Biochemist: A tyrosine on a target helix, with another right beside it, meets both chains of this antibody Fv. The target is a GTP-binding protein from Megamimivirinae, possibly just one domain.

Target: MSHNIASTIRNYYPKLFVKETIQNDFKLPPEKYDGHIEYKRTLINCDNIKIEQYATQMKWRIFQRKKLRATYFIGVDDDGSIYGLDNNELFESFKCFIEIANKINASIIGVNVIQINNKIIIKTGVMKKKMENEYIDFEDNNNY

Starting binder: VH: EVTLKESGPALVKPTQTLTLTCTFSGFSANYEGVGVGWIRQPPGKALEWLANIWWDGKKAYNPSLKNRLTISKDTSKNQVVLTMTNMDPVDTATYYCARIFTKTIDVWGQGTMVTVSS VL: DIQMTQSPSSLSASVGDRVTITCLASEDIKDILAWYQQKPGKAPKLLIYAASLLLSGVPSRFSGSGSGTDYTLTISSLQPEDFATYYCQQNYSDAYTFGGGTKVEIK

Predicted starting complex, target first:
């Protein structure tokens, strides 16, 4: 089970493009106040108040640029340090992420499950409009 | 605050058509990854899945009952409707509607008891 | 159509006992399996999804395990509030199926 996190996500979200990456030299800068990139340590225990707050934040990130896309790193602290996610945190955070996106009628572009040494984080994207029947490389045009 | 509530007749005569309405709040039937399903439970017996309808309009039916079941949704009213034809006393059960999110049934209605007798 | 065979159909146990309930699928369901608890007169509640992932708010004494066709729900130290009927359910195929249920009674 734990060794097949990306496979489990694919089985649960069969229409979502799921990518798995092992990159032990992965580093992130501190999160910028502005721009389309958001860091979250986790998205667990999301009640309706939190979902509304995060939905407002997501909408703001999406509208930071003309492409109307935002990139989320889940399992990452604001200073760019890798927190990492266990299996429960991973699935609960991604479920909450989908609920947040639904609140503002945004579409999930895809997910990259990134293993950094013994830690796992999620890189995922959202956009205001759903892309039809097409592979979306959400790493395209992303700046760290 | 996701809630679902079933409504419909408590008593149906054999051969009649049952129509059940699920009214829900706290989500839209068009949210990606969302579905609404129907499950029934005869008194003292196991749960039996009946049908799902998904955000994109895709439907699925219990194969043993598919000729008797129709599911539809009205997103503007936050409603999902199940129709079951040719009711029989063996169909006496509590009928539940439920939210499905990312393939998992995660929130259930309280259920409504439907009795089929003459 | 994927059949789910759940065993035992009922059991009696004392407070503090370890309880194990099993579910066998007629084919590989890729860990796409949920466990539900149902108390008398109430709607079922989700406990576990994806075979082993505990829903937020569910006590840690509940755990799920297994893969392929064989799945298990374990209650590590049974409490009085755990008497209920438990159901497994596969959501791998488009046609969902439930196990027959396991009634857990406290001695």
């Amino acid at each position: 089970m734990s060794h097949n996190i990306a496979s489990t996500i694919r089985n649960y979200y069969p229409k979502l493009f799921v990518k798995e990456t092992i990159q032990n030299d992965f580093k992130l800068p501190p999160e910028k106040y502005d721009g389309h990139i958001e860091y979250k340590r986790t998205l667990i225990n999301c009640d309706n108040i939190k979902i509304e707050q995060y939905a407002t934040q997501m909408k703001w990130r999406i509208f930071q640029r003309k492409k109307l896309r935002a990139t989320y790193f889940i399992g990452v602290d604001d200073d760019g340090s890798i927190y990492g996610l266990d299996n429960n945190e991973l699935f609960e955070s991604f479920k909450c992420f989908i609920e947040i996106a639904n609140k503002i009628n945004a579409s999930i572009i895809g997910v990259n499950v990134i293993q950094i040494n013994n830690k796992i984080i999620i890189k995922t994207g959202v956009m205001k409009k759903k892309m039809e029947n097409e592979y979306i490389d959400f790493e395209d045009n992303n700046n760290y | 605050e996701v809630t679902l509530k079933e409504s419909g007749p408590a008593l149906v005569k054999p051969t009649q058509t049952l129509t059940l309405t699920c009214t829900f709040s706290g989500f839209s039937a068009n949210y990606e990854g969302v579905g609404v399903g129907w499950i029934r439970q005869p008194p003292g017996k196991a749960l039996e899945w009946l049908a799902n309808i998904w955000w994109d309009g895709k439907k699925a039916y219990n194969p043993s009952l598919k000729n008797r079941l129709t599911i539809s949704k009205d997103t503007s009213k936050n409603q999902v409707v199940l129709t079951m034809t040719n009711m029989d006393p063996v169909d006496t059960a509590t009928y539940y509607c439920a939210r499905i999110f990312t393939k998992t049934i995660d929130v259930w209605g309280q259920g409504t008891m439907v009795t089929v007798s003459s | 159509d994927i059949q789910m065979t759940q065993s035992p159909s009922s059991l009696s146990a004392s407070v503090g006992d370890r309880v194990t309930i099993t579910c066998l699928a007629s084919e590989d369901i890729k860990d796409i399996l949920a466990w539900y608890q149902q108390k008398p007169g109430k709607a079922p509640k989700l406990l576990i999804y994806a075979a082993s992932l505990l829903l937020s708010g569910v006590p840690s004494r509940f755990s799920g395990s297994g893969s392929g066709t064989d799945y298990t729900l374990t209650i590590s130290s049974l409490q009085p509030e755990d008497f209920a009927t438990y159901y497994c359910q596969q959501n791998y195929s488009d046609a969902y199926t439930f196990g027959g249920g396991t009634k857990v009674e406290i001695k």

Structural biologist: That is target Tyr12. HC and LC mark the binder's heavy and light chains, each numbered sequentially rather than by an antibody scheme. All structures and outcomes here are computed predictions, untested by experiment.

Biochemist: Each step is compared with the parent sequence, the best so far. In CDR-L1, LC Lys30 grazes target Asn11. Does LC p.Lys30Leu give the target a stronger partner?

Structural biologist: No, a weaker one is predicted. No reliable pose emerges, so contacts cannot explain why.

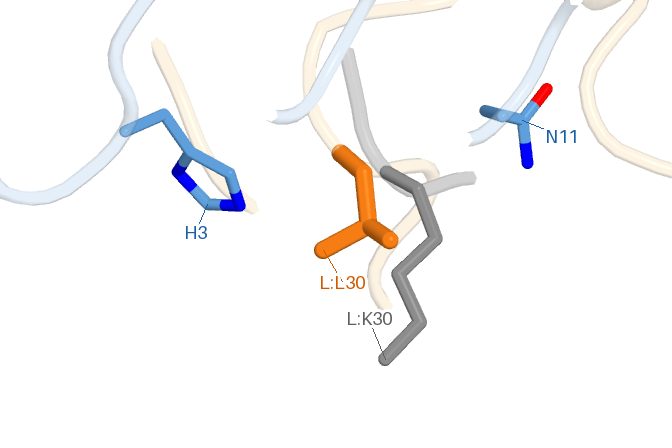
LC p.Lys30Leu near target His3 and Asn11, with the old side chain gray, the new one orange and target residues blue. Throughout, dashed lines are the polar contacts of just the one model drawn; the text counts only contacts that most of the models share.

Biochemist: Nearby, LC Ile32 rests against target Asn11 and Tyr12. Does LC p.Ile32Gln make this a better binder?

Structural biologist: No, a worse one, as modelled. Glutamine's placement is uncertain, but its polar amide may be a poor substitute for a branched hydrocarbon beside the tyrosine ring.

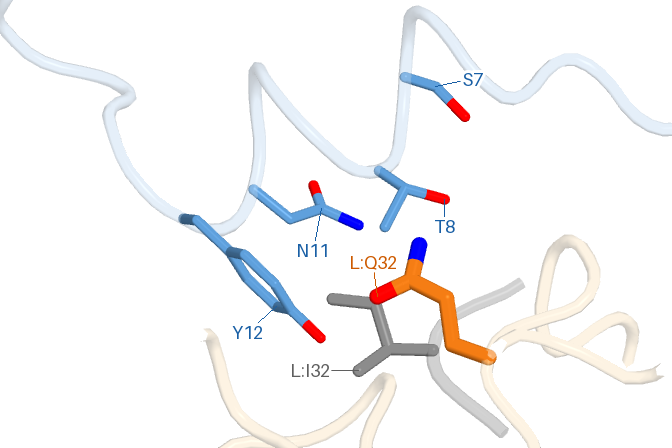
LC p.Ile32Gln with target Ser7, Thr8, Asn11 and Tyr12.

Biochemist: HC Thr102 in CDR-H3 touches target Tyr13, while LC Asp31 in CDR-L1 brushes target Tyr12. True or false: HC p.Thr102Leu with LC p.Asp31Asn would boost affinity.

Structural biologist: True, predicted affinity rises sharply, and both swaps enter the parent sequence. The leucine keeps target Tyr13 and reaches Phe94 and Ile98, while the asparagine only skims target Met1 and Tyr12. Leucine plausibly fills a hydrophobic patch, though this step cannot divide the credit.

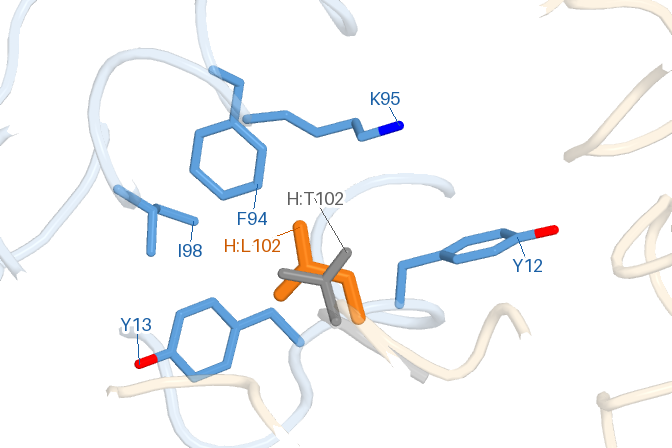
HC p.Thr102Leu among target Tyr12, Tyr13, Phe94, Lys95 and Ile98.

Biochemist: HC Asp106 in CDR-H3 has no lasting target contact. Is the HC p.Asp106Glu version better than the parent sequence?

Structural biologist: Yes, it's predicted to be the better binder, and it carries forward. The glutamate forms a salt bridge with target Lys95, and HC Arg99 gains one with target Glu99. The extra methylene probably brings the same negative charge within reach.

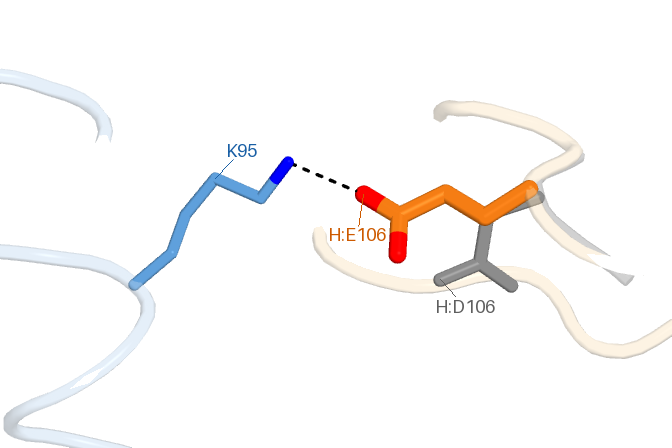
HC p.Asp106Glu beside target Lys95.

Biochemist: LC Asn31 makes only glancing contact with target Tyr12. Does reverting it, LC p.Asn31Asp, give the target a stronger partner?

Structural biologist: No, the prediction is a weaker one, so asparagine stays. The aspartate brushes target Ser2 and Tyr12; HC Trp55 gains target Lys15, and HC Lys103 loses target Pro14. Asparagine therefore helps in its own right here. Perhaps a neutral group is easier to shield from water, but these faint contacts don't settle it.

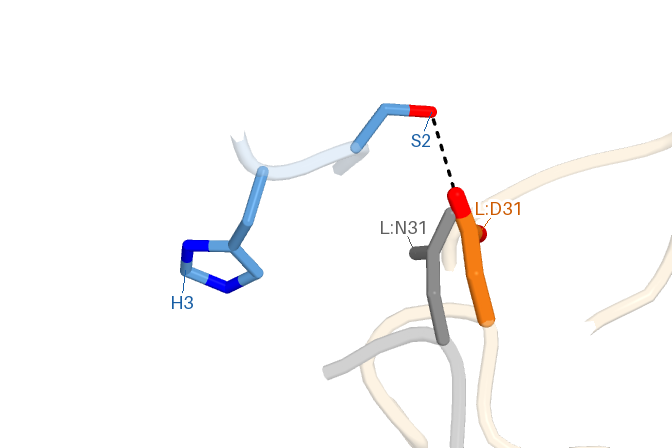
LC p.Asn31Asp near target Ser2 and His3.

Biochemist: HC Phe101 in CDR-H3 lies across target Lys95, Ile98 and Glu99. LC Ala50 in CDR-L2 sits against target Tyr12 and hydrogen-bonds to it through the backbone. Do HC p.Phe101Val and LC p.Ala50Arg make a better binder?

Structural biologist: No, a far worse one is predicted. The pose moves, with valine keeping only target Lys95 and arginine meeting target Phe91 instead of Tyr12. Lost aromatic surface, crowding at the alanine's site, or both could be responsible.

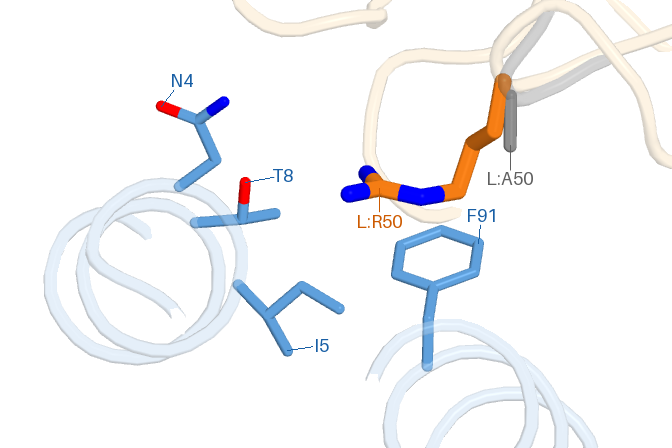
LC p.Ala50Arg near target Ile5, Thr8 and Phe91, with the old binder laid onto the new pose.

Biochemist: HC Gly33 in CDR-H1 makes no consistent contact. True or false: HC p.Gly33Gln would raise affinity.

Structural biologist: True, computed affinity goes up, and the swap is kept. Glutamine settles against target Tyr13 and Ile98, probably filling space that glycine leaves empty. HC Glu32 trades target Tyr13 for a salt bridge with target Lys129, and LC Lys30 gains packing and a backbone hydrogen bond with target Asn11. The gain comes despite HC Asp56 losing its bridge to target Lys15.

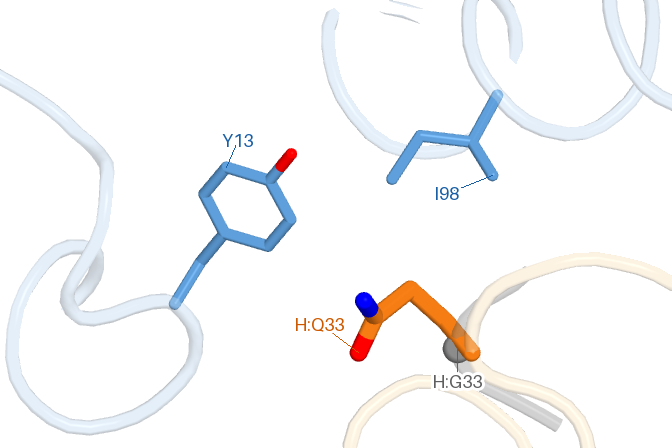
HC p.Gly33Gln with target Tyr13 and Ile98.

Biochemist: HC Arg99 in CDR-H3 pairs with target Glu99, and framework LC Tyr49 leans on target Phe91 and Lys95. Is the version with HC p.Arg99Gly and LC p.Tyr49Leu better than the parent sequence?

Structural biologist: No, it's modelled as a much poorer binder. Glycine loses the salt bridge, leucine retains only target Phe91, and HC Phe101 leaves target Glu99. Either swap could loosen the hold on this helix.

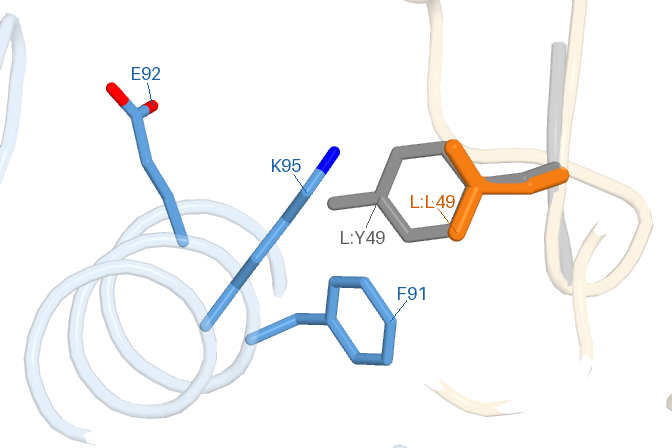
LC p.Tyr49Leu beside target Phe91, Glu92 and Lys95.

Biochemist: HC Lys103 in CDR-H3 lies against target Tyr12. Does HC p.Lys103Tyr give the target a stronger partner?

Structural biologist: No, a far weaker one is expected. The new ring only grazes target Tyr12 and Tyr13. HC Leu102 exchanges target Phe94 for Lys95, and LC Ala50 loses target Phe91. A slender, flexible lysine may fit where a rigid ring cannot.

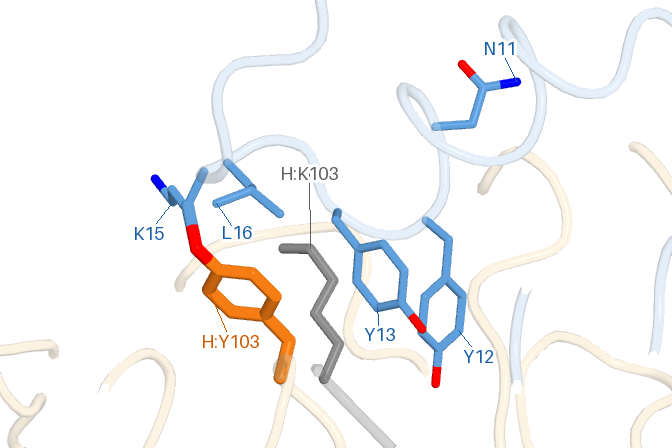
HC p.Lys103Tyr near target Asn11, Tyr12, Tyr13 and Lys15.

Biochemist: With that lysine on target Tyr12, and HC Gln33 on target Tyr13 and Ile98, do HC p.Gln33Gly and HC p.Lys103Gly make a better binder?

Structural biologist: No, a much worse one, by prediction. The binder repositions: HC Gly33 makes a backbone hydrogen bond to target Tyr13, HC Gly103 hardly reaches target Tyr12, and the bridges to target Lys129 and Glu99 disappear. Removing both side chains probably strips packing from the tyrosine pair. Glycine already fares worse at HC 33, so the lysine's share is unclear.

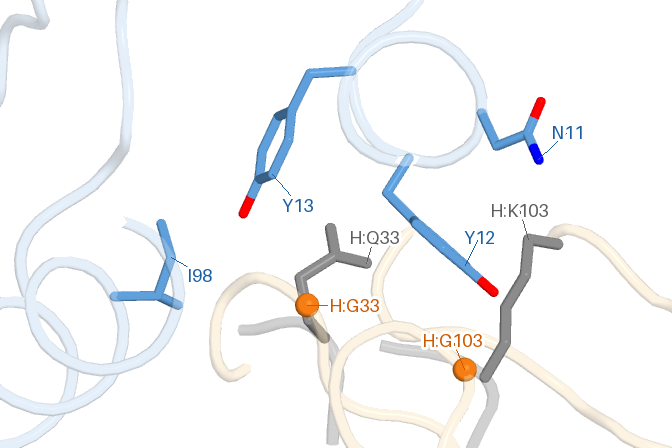
HC p.Gln33Gly and HC p.Lys103Gly with target Asn11, Tyr12, Tyr13 and Ile98.

Biochemist: HC Tyr31 in CDR-H1 rests on target Asn102. True or false: HC p.Tyr31His would boost affinity.

Structural biologist: False; predicted affinity stays about level, and the parent sequence keeps tyrosine. Histidine touches the same asparagine, suggesting that either ring supplies enough surface.

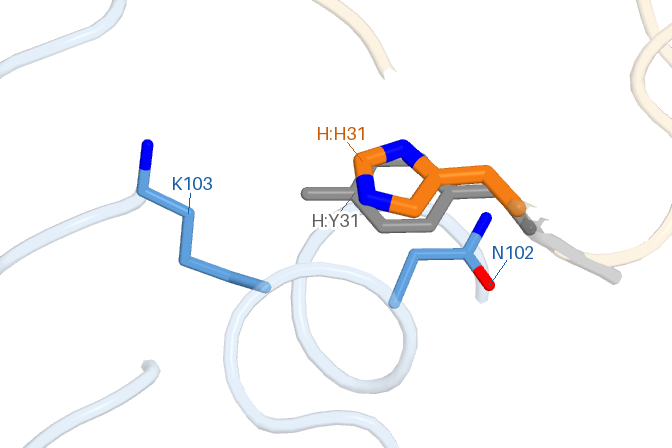
HC p.Tyr31His beside target Asn102 and Lys103.

Biochemist: LC Asn91 in CDR-L3 just brushes target Tyr12. Is the LC p.Asn91Tyr version the better binder?

Structural biologist: No, it's predicted to be far poorer. Contact with target Tyr12 remains faint, while the pose changes, HC Arg99 loses its salt bridge and HC Leu102 leaves target Tyr13. The larger ring may displace neighbouring loops; a faint contact need not mean spare room.

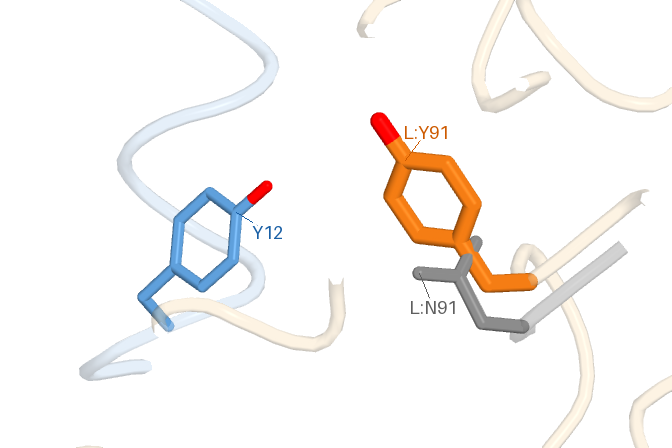
LC p.Asn91Tyr near target Tyr12.

Biochemist: HC Glu32 in CDR-H1 bridges to target Lys129 and makes a backbone hydrogen bond to target Asn102. HC Phe101 covers target Lys95, Ile98 and Glu99. Do HC p.Glu32His and HC p.Phe101Asn give the target a stronger partner?

Structural biologist: No, a much weaker one, as computed. Histidine keeps the backbone bond and touches target Ser107, but the bridge is gone. Asparagine merely skims target Tyr13 and Lys95, and HC Leu102 loses target Phe94 and Ile98. The missing charge and missing phenyl ring may both matter, but their effects aren't separated.

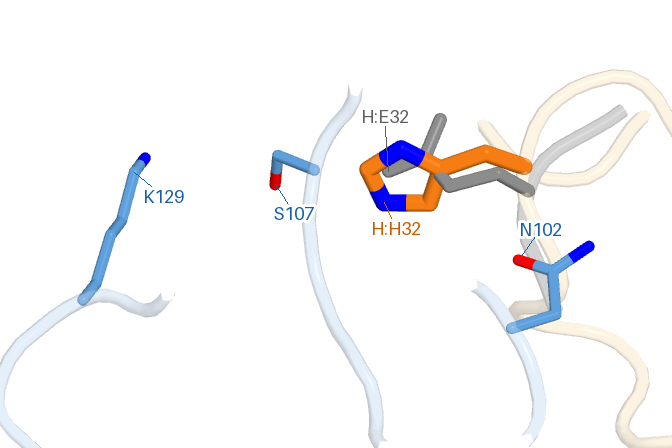
HC p.Glu32His with target Asn102, Ser107 and Lys129.

Biochemist: LC Ile32 still sits against target Asn11 and Tyr12. Does LC p.Ile32Leu make this a better binder?

Structural biologist: No, a worse one is predicted. Leucine keeps target Asn11 but loses Tyr12, and the binder shifts, giving up its bridges to target Lys129 and Glu99. Since glutamine also fares worse here, isoleucine's shape probably matters beyond its hydrophobicity.

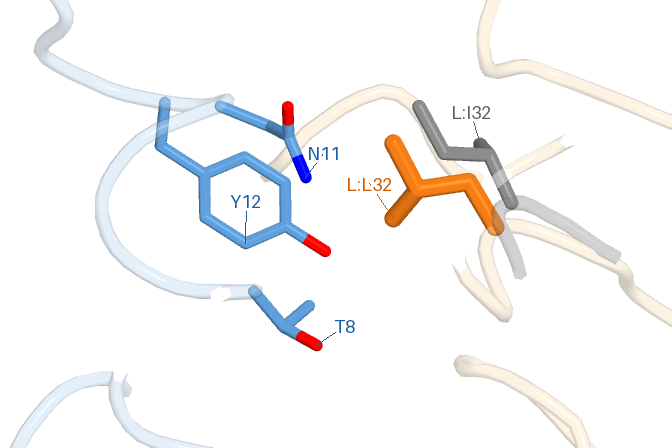
LC p.Ile32Leu with target Thr8, Asn11 and Tyr12.

Biochemist: Which variant ranks highest overall?

Structural biologist: The one carrying HC p.Gly33Gln, HC p.Thr102Leu, HC p.Asp106Glu and LC p.Asp31Asn. Its interface is confidently modelled, and its predicted binding is far better than the start's.

Its sequence: VH: EVTLKESGPALVKPTQTLTLTCTFSGFSANYEQVGVGWIRQPPGKALEWLANIWWDGKKAYNPSLKNRLTISKDTSKNQVVLTMTNMDPVDTATYYCARIFLKTIEVWGQGTMVTVSS VL: DIQMTQSPSSLSASVGDRVTITCLASEDIKNILAWYQQKPGKAPKLLIYAASLLLSGVPSRFSGSGSGTDYTLTISSLQPEDFATYYCQQNYSDAYTFGGGTKVEIK

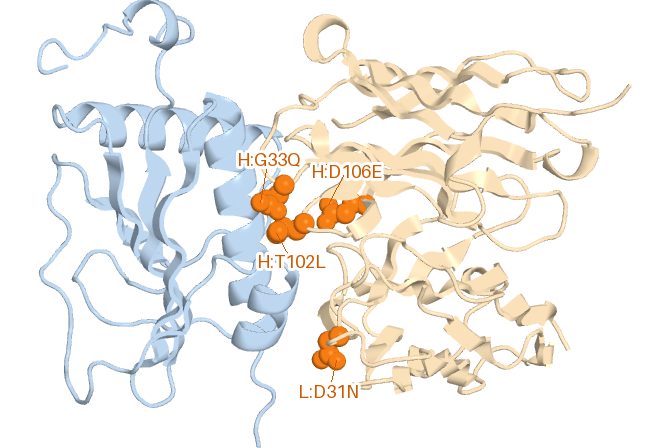
The whole final complex, with the target pale blue, the binder pale orange and side chains that differ from the start as orange spheres.

Biochemist: What does this target want from a binder?

Structural biologist: The predictions favor close packing around target Tyr12, Tyr13 and the helix face bearing Phe91, Phe94 and Ile98. That means hydrophobic leucine at HC 102, glutamine's reach at HC 33, flexible lysine at HC 103 and isoleucine at LC 32. Aromatic HC Phe101 and LC Tyr49 and small LC Ala50 complete the surface, although they, like HC 102, are judged only through paired swaps.

Around that core, the favored design matches charges: HC Glu106 with target Lys95 and, on less direct evidence, HC Arg99 with target Glu99 and HC Glu32 with target Lys129. Lysine is preferred at LC 30 and asparagine at LC 31, while HC 31 accepts tyrosine or histidine. The predictions argue against bulky rings at HC 103 or LC 91, an acid at LC 31, and trimming or reshaping the side chains that enclose the target's tyrosines.